# Nanobody substitutions at the interface with a GAD-related domain

The target was a GAD-related domain-containing protein from Microbacteriaceae.

Target sequence: MIEIPDFVPAGPVEPEVIDEYRDRVPAELIEYWEHYGYGTFASGFVRFINPREYEQAIGGCIGKVTGAGIAVPIMTTGFADLIAWEGDDGLAAVIFREHRIRGLGPTLNTFMNLAIQAGPKHLSRVLAYDLFPAGVEPLGQPELEESLVFTPFPAAGGPGTVESLRKRTTIGAIQVADYLLGPVLH

Starting nanobody, numbered sequentially like the target: DVQLVESGGGLVQAGGSLRVSCAASGRTFIVITMGWFRQAPGKEREFVAAINLSDGSTYYADSVKGRFTISRDSAKNTVYLQMNSLKPEDTAVYYCAASVFFNPRLVRRESYYFYWGQGTQVTVSS

This is the structural model for those sequences.
Amino acid sequence: MIEIPDFVPAGPVEPEVIDEYRDRVPAELIEYWEHYGYGTFASGFVRFINPREYEQAIGGCIGKVTGAGIAVPIMTTGFADLIAWEGDDGLAAVIFREHRIRGLGPTLNTFMNLAIQAGPKHLSRVLAYDLFPAGVEPLGQPELEESLVFTPFPAAGGPGTVESLRKRTTIGAIQVADYLLGPVLH
Amino acid sequence: DVQLVESGGGLVQAGGSLRVSCAASGRTFIVITMGWFRQAPGKEREFVAAINLSDGSTYYADSVKGRFTISRDSAKNTVYLQMNSLKPEDTAVYYCAASVFFNPRLVRRESYYFYWGQGTQVTVSS
Repeated sequence: MIEIPDFVPAGPVEPEVIDEYRDRVPAELIEYWEHYGYGTFASGFVRFINPREYEQAIGGCIGKVTGAGIAVPIMTTGFADLIAWEGDDGLAAVIFREHRIRGLGPTLNTFMNLAIQAGPKHLSRVLAYDLFPAGVEPLGQPELEESLVFTPFPAAGGPGTVESLRKRTTIGAIQVADYLLGPVLH
Repeated sequence: DVQLVESGGGLVQAGGSLRVSCAASGRTFIVITMGWFRQAPGKEREFVAAINLSDGSTYYADSVKGRFTISRDSAKNTVYLQMNSLKPEDTAVYYCAASVFFNPRLVRRESYYFYWGQGTQVTVSS
């Protein structure tokens, strides 16, 4: 586990959630949950979220990502991307706004090291982080349950510009993307 | 996509009543929750009322509870806000809003609603 210098806590992870997900998520995530809880980091761009809440609400919005089926949602981004644990296949970003999947490396530790040590440069390259601070200026920092959402979605022909960002609930944004574009497939 | 159009705003005396309407068109089958927000001059937009179109459950801001009633006509994709016992502080632009899911914890948040109308002015004179 590496130190998260700008973590903003949003509450402890419930013991029953830890027990339910212990064997379904990376072991390193349990250490982060016990030390930090739910919350935001990387200038609010990356979020530790409740996997039970997300599986219940948006599990059907992800098609077959890799052979064995749907992955466990463990983090989100401030653009309503879902970061999912795929077991032996590692981490992947489900980028609903672009209707595609991007691999994020073999382990949670690889992702965390890149996201914190390389920081904005890495996140900008893989998840378009460089647009996020500019969106925060007029719209305010989104809370744990909120994201800045390109409207219309780029995958639906939207411009993908800072001016097109709107503050929305993350789960709602994923569900709207699913209604408009269908599930994200591999 | 989904378009929302409000109507029925106007000028009314304090103590009076007014009904505003919101007509949804386009891909209305995806709309699960509809609500009303209002914005008075110089103030932030605030929640007024919401309705779950599936089961008819209703939600109200404390400031309007007992005076305002939200209702639906699913055959026409129209939602109504009946406003009774109106006060000068109810003066605002009233906005219709819609969301594609239902969560009672989130229905009062602006960020919960993905589709918005242009607004209709309601003015309550003393």

All structures and effects on binding were computed, and none has been tested experimentally.

## The CDR3 aromatic residues

The first variant, Phe114Leu in the binder's CDR3, was predicted to bind far worse than the starting design. Phe114 had rested against target Arg168 and the helical residues Gly172, Ala173 and Val176, whereas the leucine variant could not be placed reliably. A smaller, branched side chain probably could not cover this patch as a flat ring did.

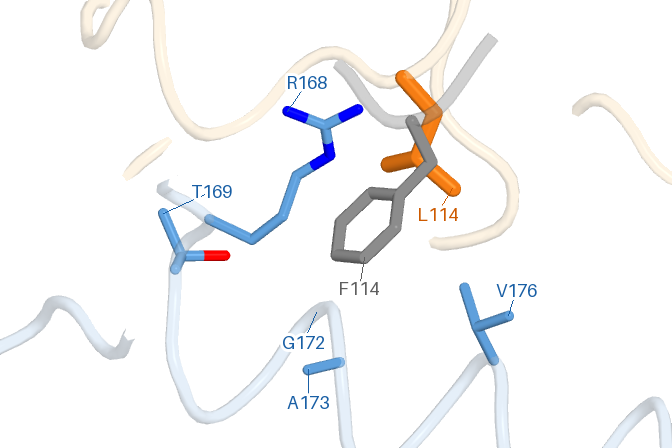
Phe114Leu, with the old side chain in gray, the new one in orange, and target Arg168, Thr169, Gly172, Ala173 and Val176 in blue. Dashes in these pictures mark polar contacts in a single prediction; the description keeps to bonds found in a majority of the models.

Tyr112Lys, compared with the starting design, produced far looser predicted binding. Binder Tyr112 had only grazed target Thr169, yet lysine left the complex without a dependable arrangement. So slight a contact did not explain the loss, although the ring may have helped to shape CDR3.

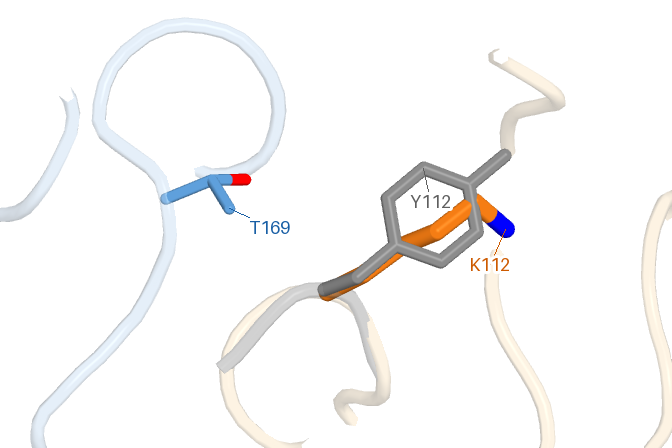
Tyr112Lys beside target Thr169.

The computed verdict on Ile30Gln/Tyr113Glu/Phe114Trp was greatly reduced binding. Binder Ile30 had lain against target Tyr179, Tyr113 had formed a backbone hydrogen bond with target Arg168, and Phe114 had covered the helical patch. No credible complex emerged, and this variant alone could not apportion the loss.

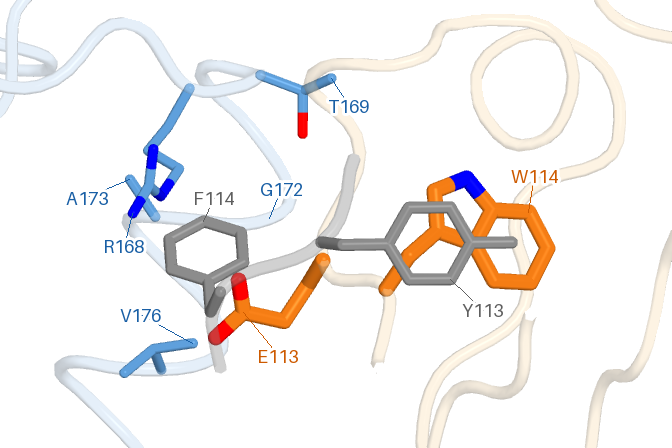
Tyr113Glu/Phe114Trp near target Arg168, Gly172, Ala173 and Val176.

Following Phe114Trp alone, the target was expected to be bound far worse than by the starting design. The binding geometry again became uncertain, so this substitution was enough for a large loss. Together with the leucine result, this suggested a site suited to a six-membered ring, with too little room for an indole.

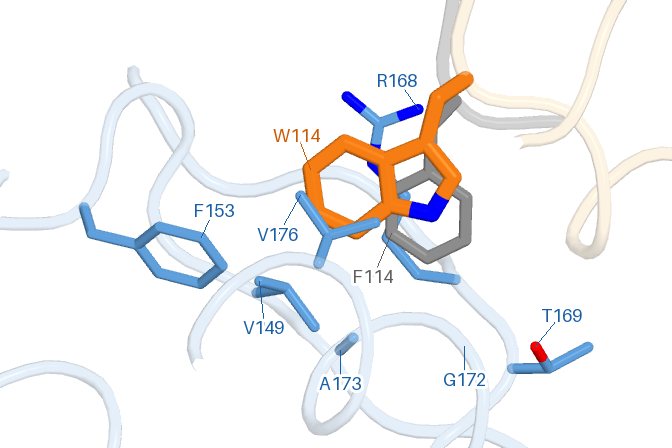
Phe114Trp among target Val149, Phe153, Arg168, Ala173 and Val176.

## The acidic patch and CDR1

Arg105Val gave far looser modeled binding than the starting design, which remained the best design so far. Binder Arg105 had formed a salt bridge with target Glu53, and the valine variant had no well-defined position on the target. Loss of the charge pair was a plausible cause, since valine is short and neutral.

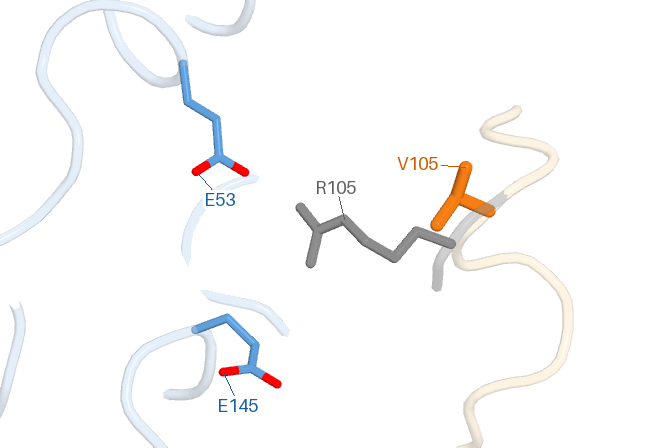
Arg105Val near target Glu53 and Glu145.

For Phe29Gly in CDR1, the prediction was improved binding, and the variant became the best design so far. Neither residue touched the target consistently, but contacts shifted elsewhere. Binder Arg27 gained target Tyr179, binder Phe101 gained target Thr169, and binder Val100 exchanged target Tyr179 for Gly172. The benefit therefore appeared indirect, perhaps because a small, flexible glycine let the loops settle differently.

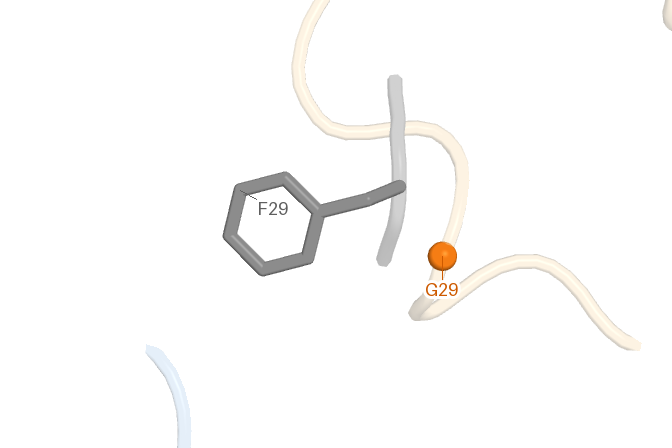
Phe29Gly, with no target residue close enough to be drawn.

## The target helix and neighboring glutamates

With Ile30Leu/Phe114Ala/Tyr115His added, the target was predicted to be bound far worse than by the Phe29Gly design. Binder Ile30 had contacted target Tyr179 and binder Tyr115 had brushed target Val176, but the new complex could not be modeled with confidence. Removal of the ring at 114 was a likely contributor, given the leucine result, though its effect was not isolated.

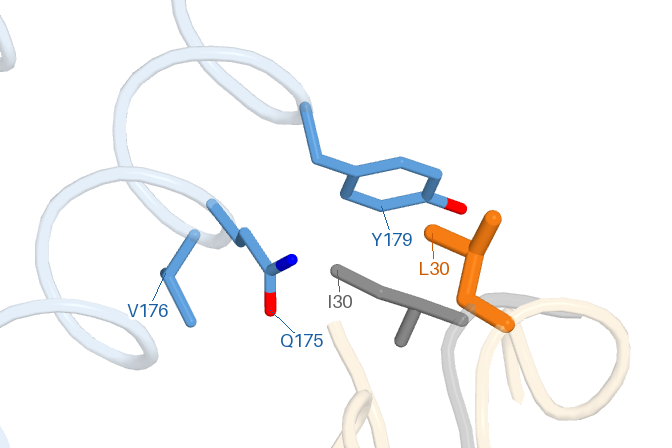
Ile30Leu, with the variant laid onto the earlier design's pose, near target Gln175, Val176 and Tyr179.

Phe114Tyr produced predicted binding about equivalent to that of the best design so far and was not carried forward. Tyrosine kept the packing against target Arg168, Ala173 and Val176, lost that against Gly172, and added a backbone hydrogen bond with Arg168. Its tolerance supported the inferred preference for a six-membered ring.

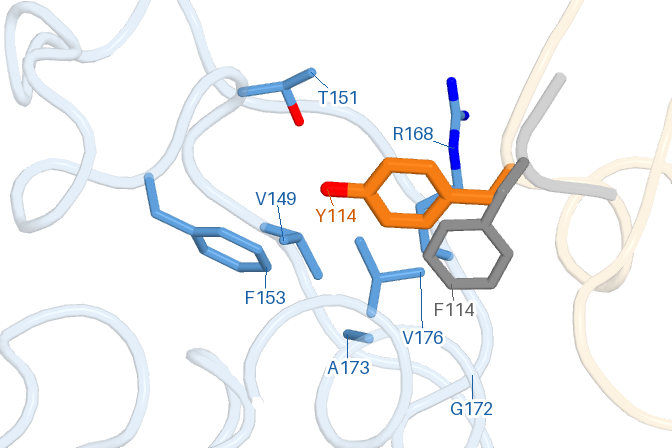
Phe114Tyr among target Val149, Thr151, Phe153, Arg168, Ala173 and Val176.

The modeled result of Arg105Tyr/Tyr113Val/Phe114Ser was greatly reduced binding. In the Phe29Gly design, binder Arg105 had paired with target Glu53 and Glu145, Tyr113 had lightly touched target Arg168, and Phe114 had held its usual patch. The variant yielded no trustworthy placement. It removed both a charge and a packed ring, and their effects could not be separated.

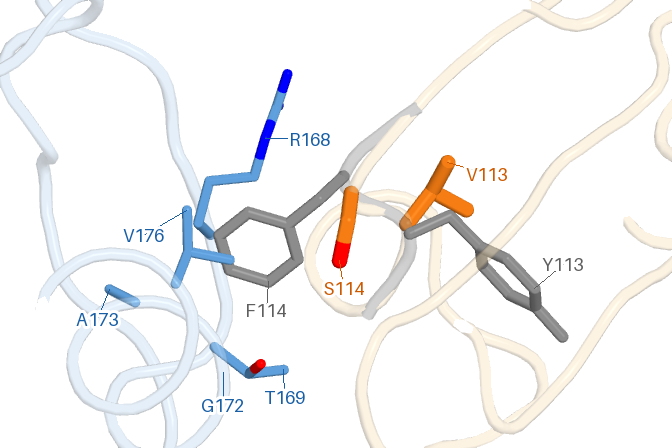
Tyr113Val/Phe114Ser, with the variant laid onto the earlier design's pose, near target Arg168, Gly172, Ala173 and Val176.

Following Arg105Ile, the target was expected to be bound worse than by the best design so far. The salt bridges to target Glu53 and Glu145 disappeared, and isoleucine made no lasting contact in their place. As with valine, a hydrocarbon side chain seemed a poor replacement for a long, positive one facing carboxylates.

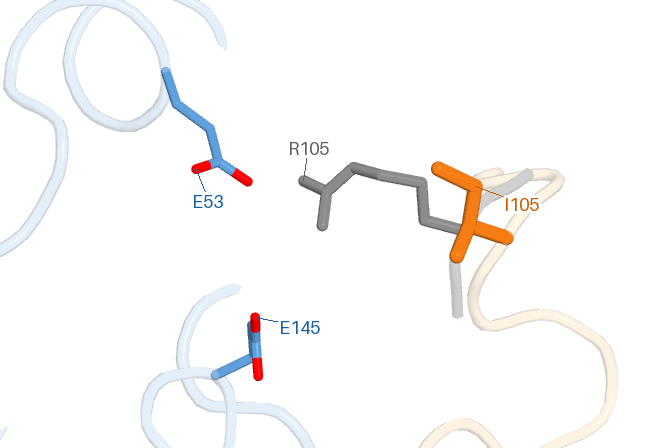
Arg105Ile near target Glu53 and Glu145.

## The surface around target Thr169

Phe101Tyr, compared with the Phe29Gly design, produced tighter predicted binding and was retained. Binder Phe101 had packed against target Thr169, Ile171, Gly172 and Gln175. Tyrosine kept all but the Gln175 contact and formed a hydrogen bond with Thr169. The gain probably came from adding a polar interaction while preserving the ring.

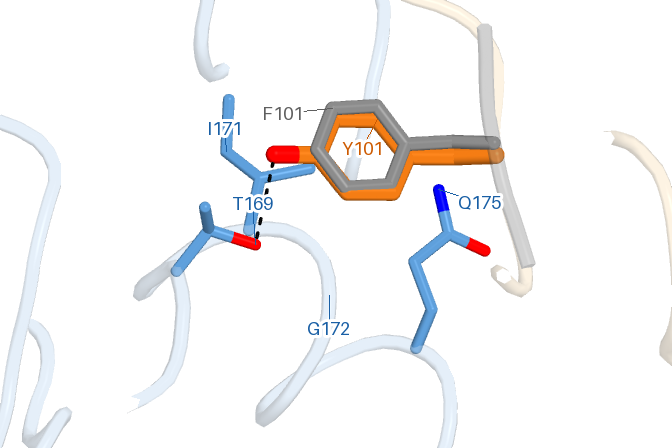
Phe101Tyr beside target Thr169, Ile171, Gly172 and Gln175.

The computed verdict on Leu106Tyr was reduced binding relative to the Phe29Gly/Phe101Tyr design, so leucine was kept. Binder Leu106 had only skimmed target Glu145 and Thr169, whereas tyrosine packed against Glu145. Closer contact thus brought no benefit, and the contacts did not reveal why.

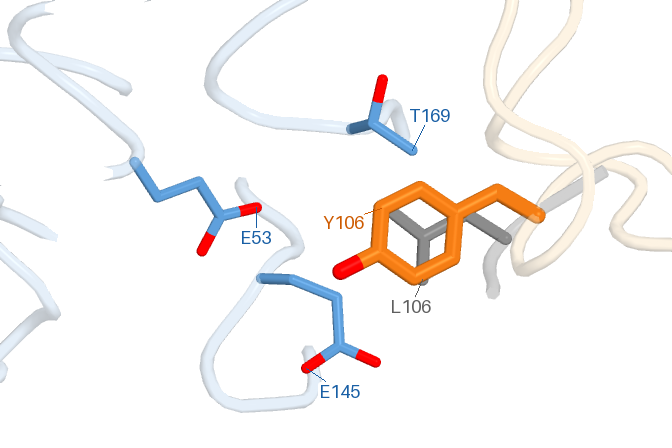
Leu106Tyr near target Glu53, Glu145 and Thr169.

After Tyr112Phe, the target was predicted to be bound better than by the best design so far, and the substitution was carried forward. Both rings lay against target Thr169, while binder Ile30 lost a contact with target Val176, so the contacts did not account for the gain. Alongside the lysine result, it suggested that position 112 benefited from the ring and did not need the hydroxyl.

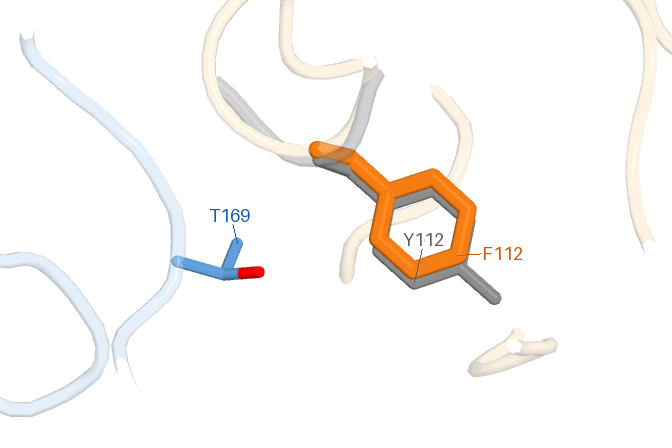
Tyr112Phe beside target Thr169.

## CDR1 and CDR3 around the target helix

Val100Tyr/Leu106Glu/Phe112Leu produced far looser modeled binding than the Phe29Gly/Phe101Tyr/Tyr112Phe design and was discarded. Binder Val100, Leu106 and Phe112 had contacted target Val176, Glu145 and Thr169, respectively, and no reliable binding mode remained. Crowding at 100, repulsion between glutamates at 106 and loss of the ring at 112 were all possible, but none was tested separately.

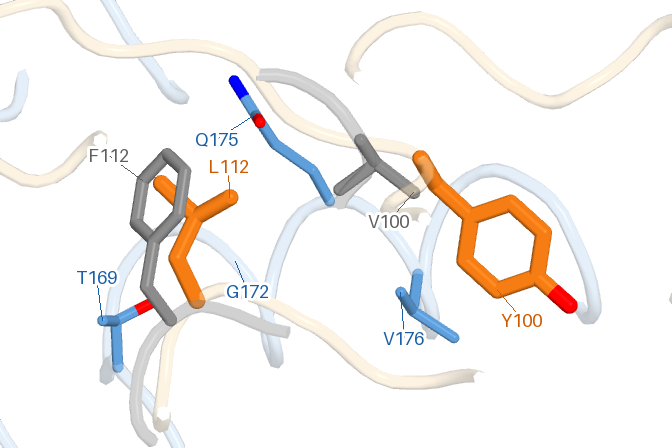
Val100Tyr/Phe112Leu near target Thr169, Gly172, Gln175 and Val176.

For Ile32Val/Thr33Val/Phe114Tyr, the prediction was improved binding over the same design, and all three substitutions were kept. Binder positions 32 and 33 had no persistent target contact before or after. Tyr114 retained target Arg168, Ala173 and Val176, exchanged Gly172 for Phe153, and added a backbone hydrogen bond with Arg168. Binder Tyr115 also gained packing against target Val176. Phe114Tyr had been neutral in an earlier background, so the gain could have reflected the CDR1 changes, the new background or their combination.

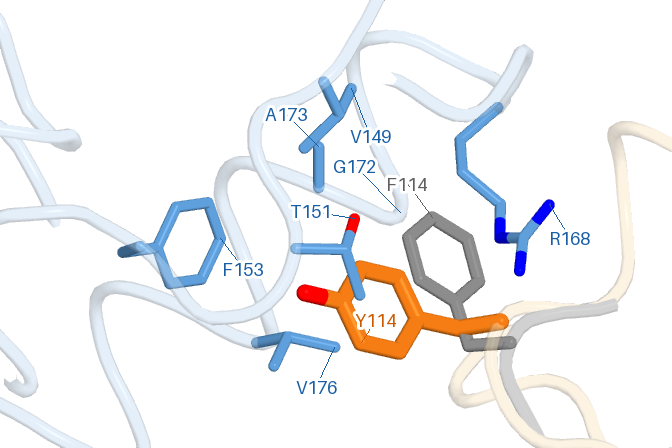
Phe114Tyr among target Val149, Thr151, Phe153, Arg168, Ala173 and Val176.

## The interface as a whole

The best design overall carried Phe29Gly/Ile32Val/Thr33Val/Phe101Tyr/Tyr112Phe/Phe114Tyr. It was predicted to bind far better than the starting design, with a confidently modeled interface.

Final sequence: DVQLVESGGGLVQAGGSLRVSCAASGRTGIVVVMGWFRQAPGKEREFVAAINLSDGSTYYADSVKGRFTISRDSAKNTVYLQMNSLKPEDTAVYYCAASVYFNPRLVRRESFYYYWGQGTQVTVSS

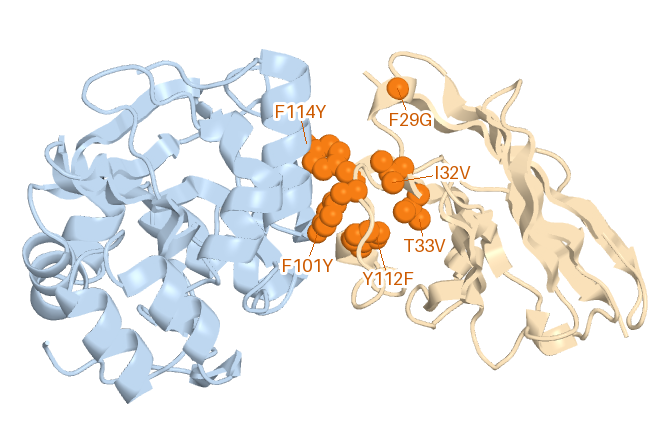
The final complex, with the target in pale blue, the binder in pale orange, and side chains that differ from the start as orange spheres.

The predictions favored a binder that covered the target helix from Ile171 to Tyr179 and the adjoining strand, mainly with CDR3. They favored phenylalanine or tyrosine at binder position 114, tyrosine at 101 to hydrogen-bond with target Thr169, and phenylalanine at 112 against that same residue. Binder Val100 and Tyr115 covered target Val176, and binder Arg27 and Ile30 met target Tyr179, although none of these was varied alone.

The acidic patch favored arginine at binder position 105, opposite target Glu53. Binder Arg109 formed salt bridges with target Glu143, Glu145 and Glu146, while binder Ser111 hydrogen-bonded to target Glu146 and, backbone to backbone, to Thr169. Neither was substituted, so their value was inferred from contacts only. Outside the contact surface, glycine was preferred to phenylalanine at binder position 29, and valines at 32 and 33 were favored as part of a combination.

The predictions argued against leucine or tryptophan at binder position 114, lysine at 112, tyrosine at 106, and branched hydrocarbon side chains in place of the positive charge at 105.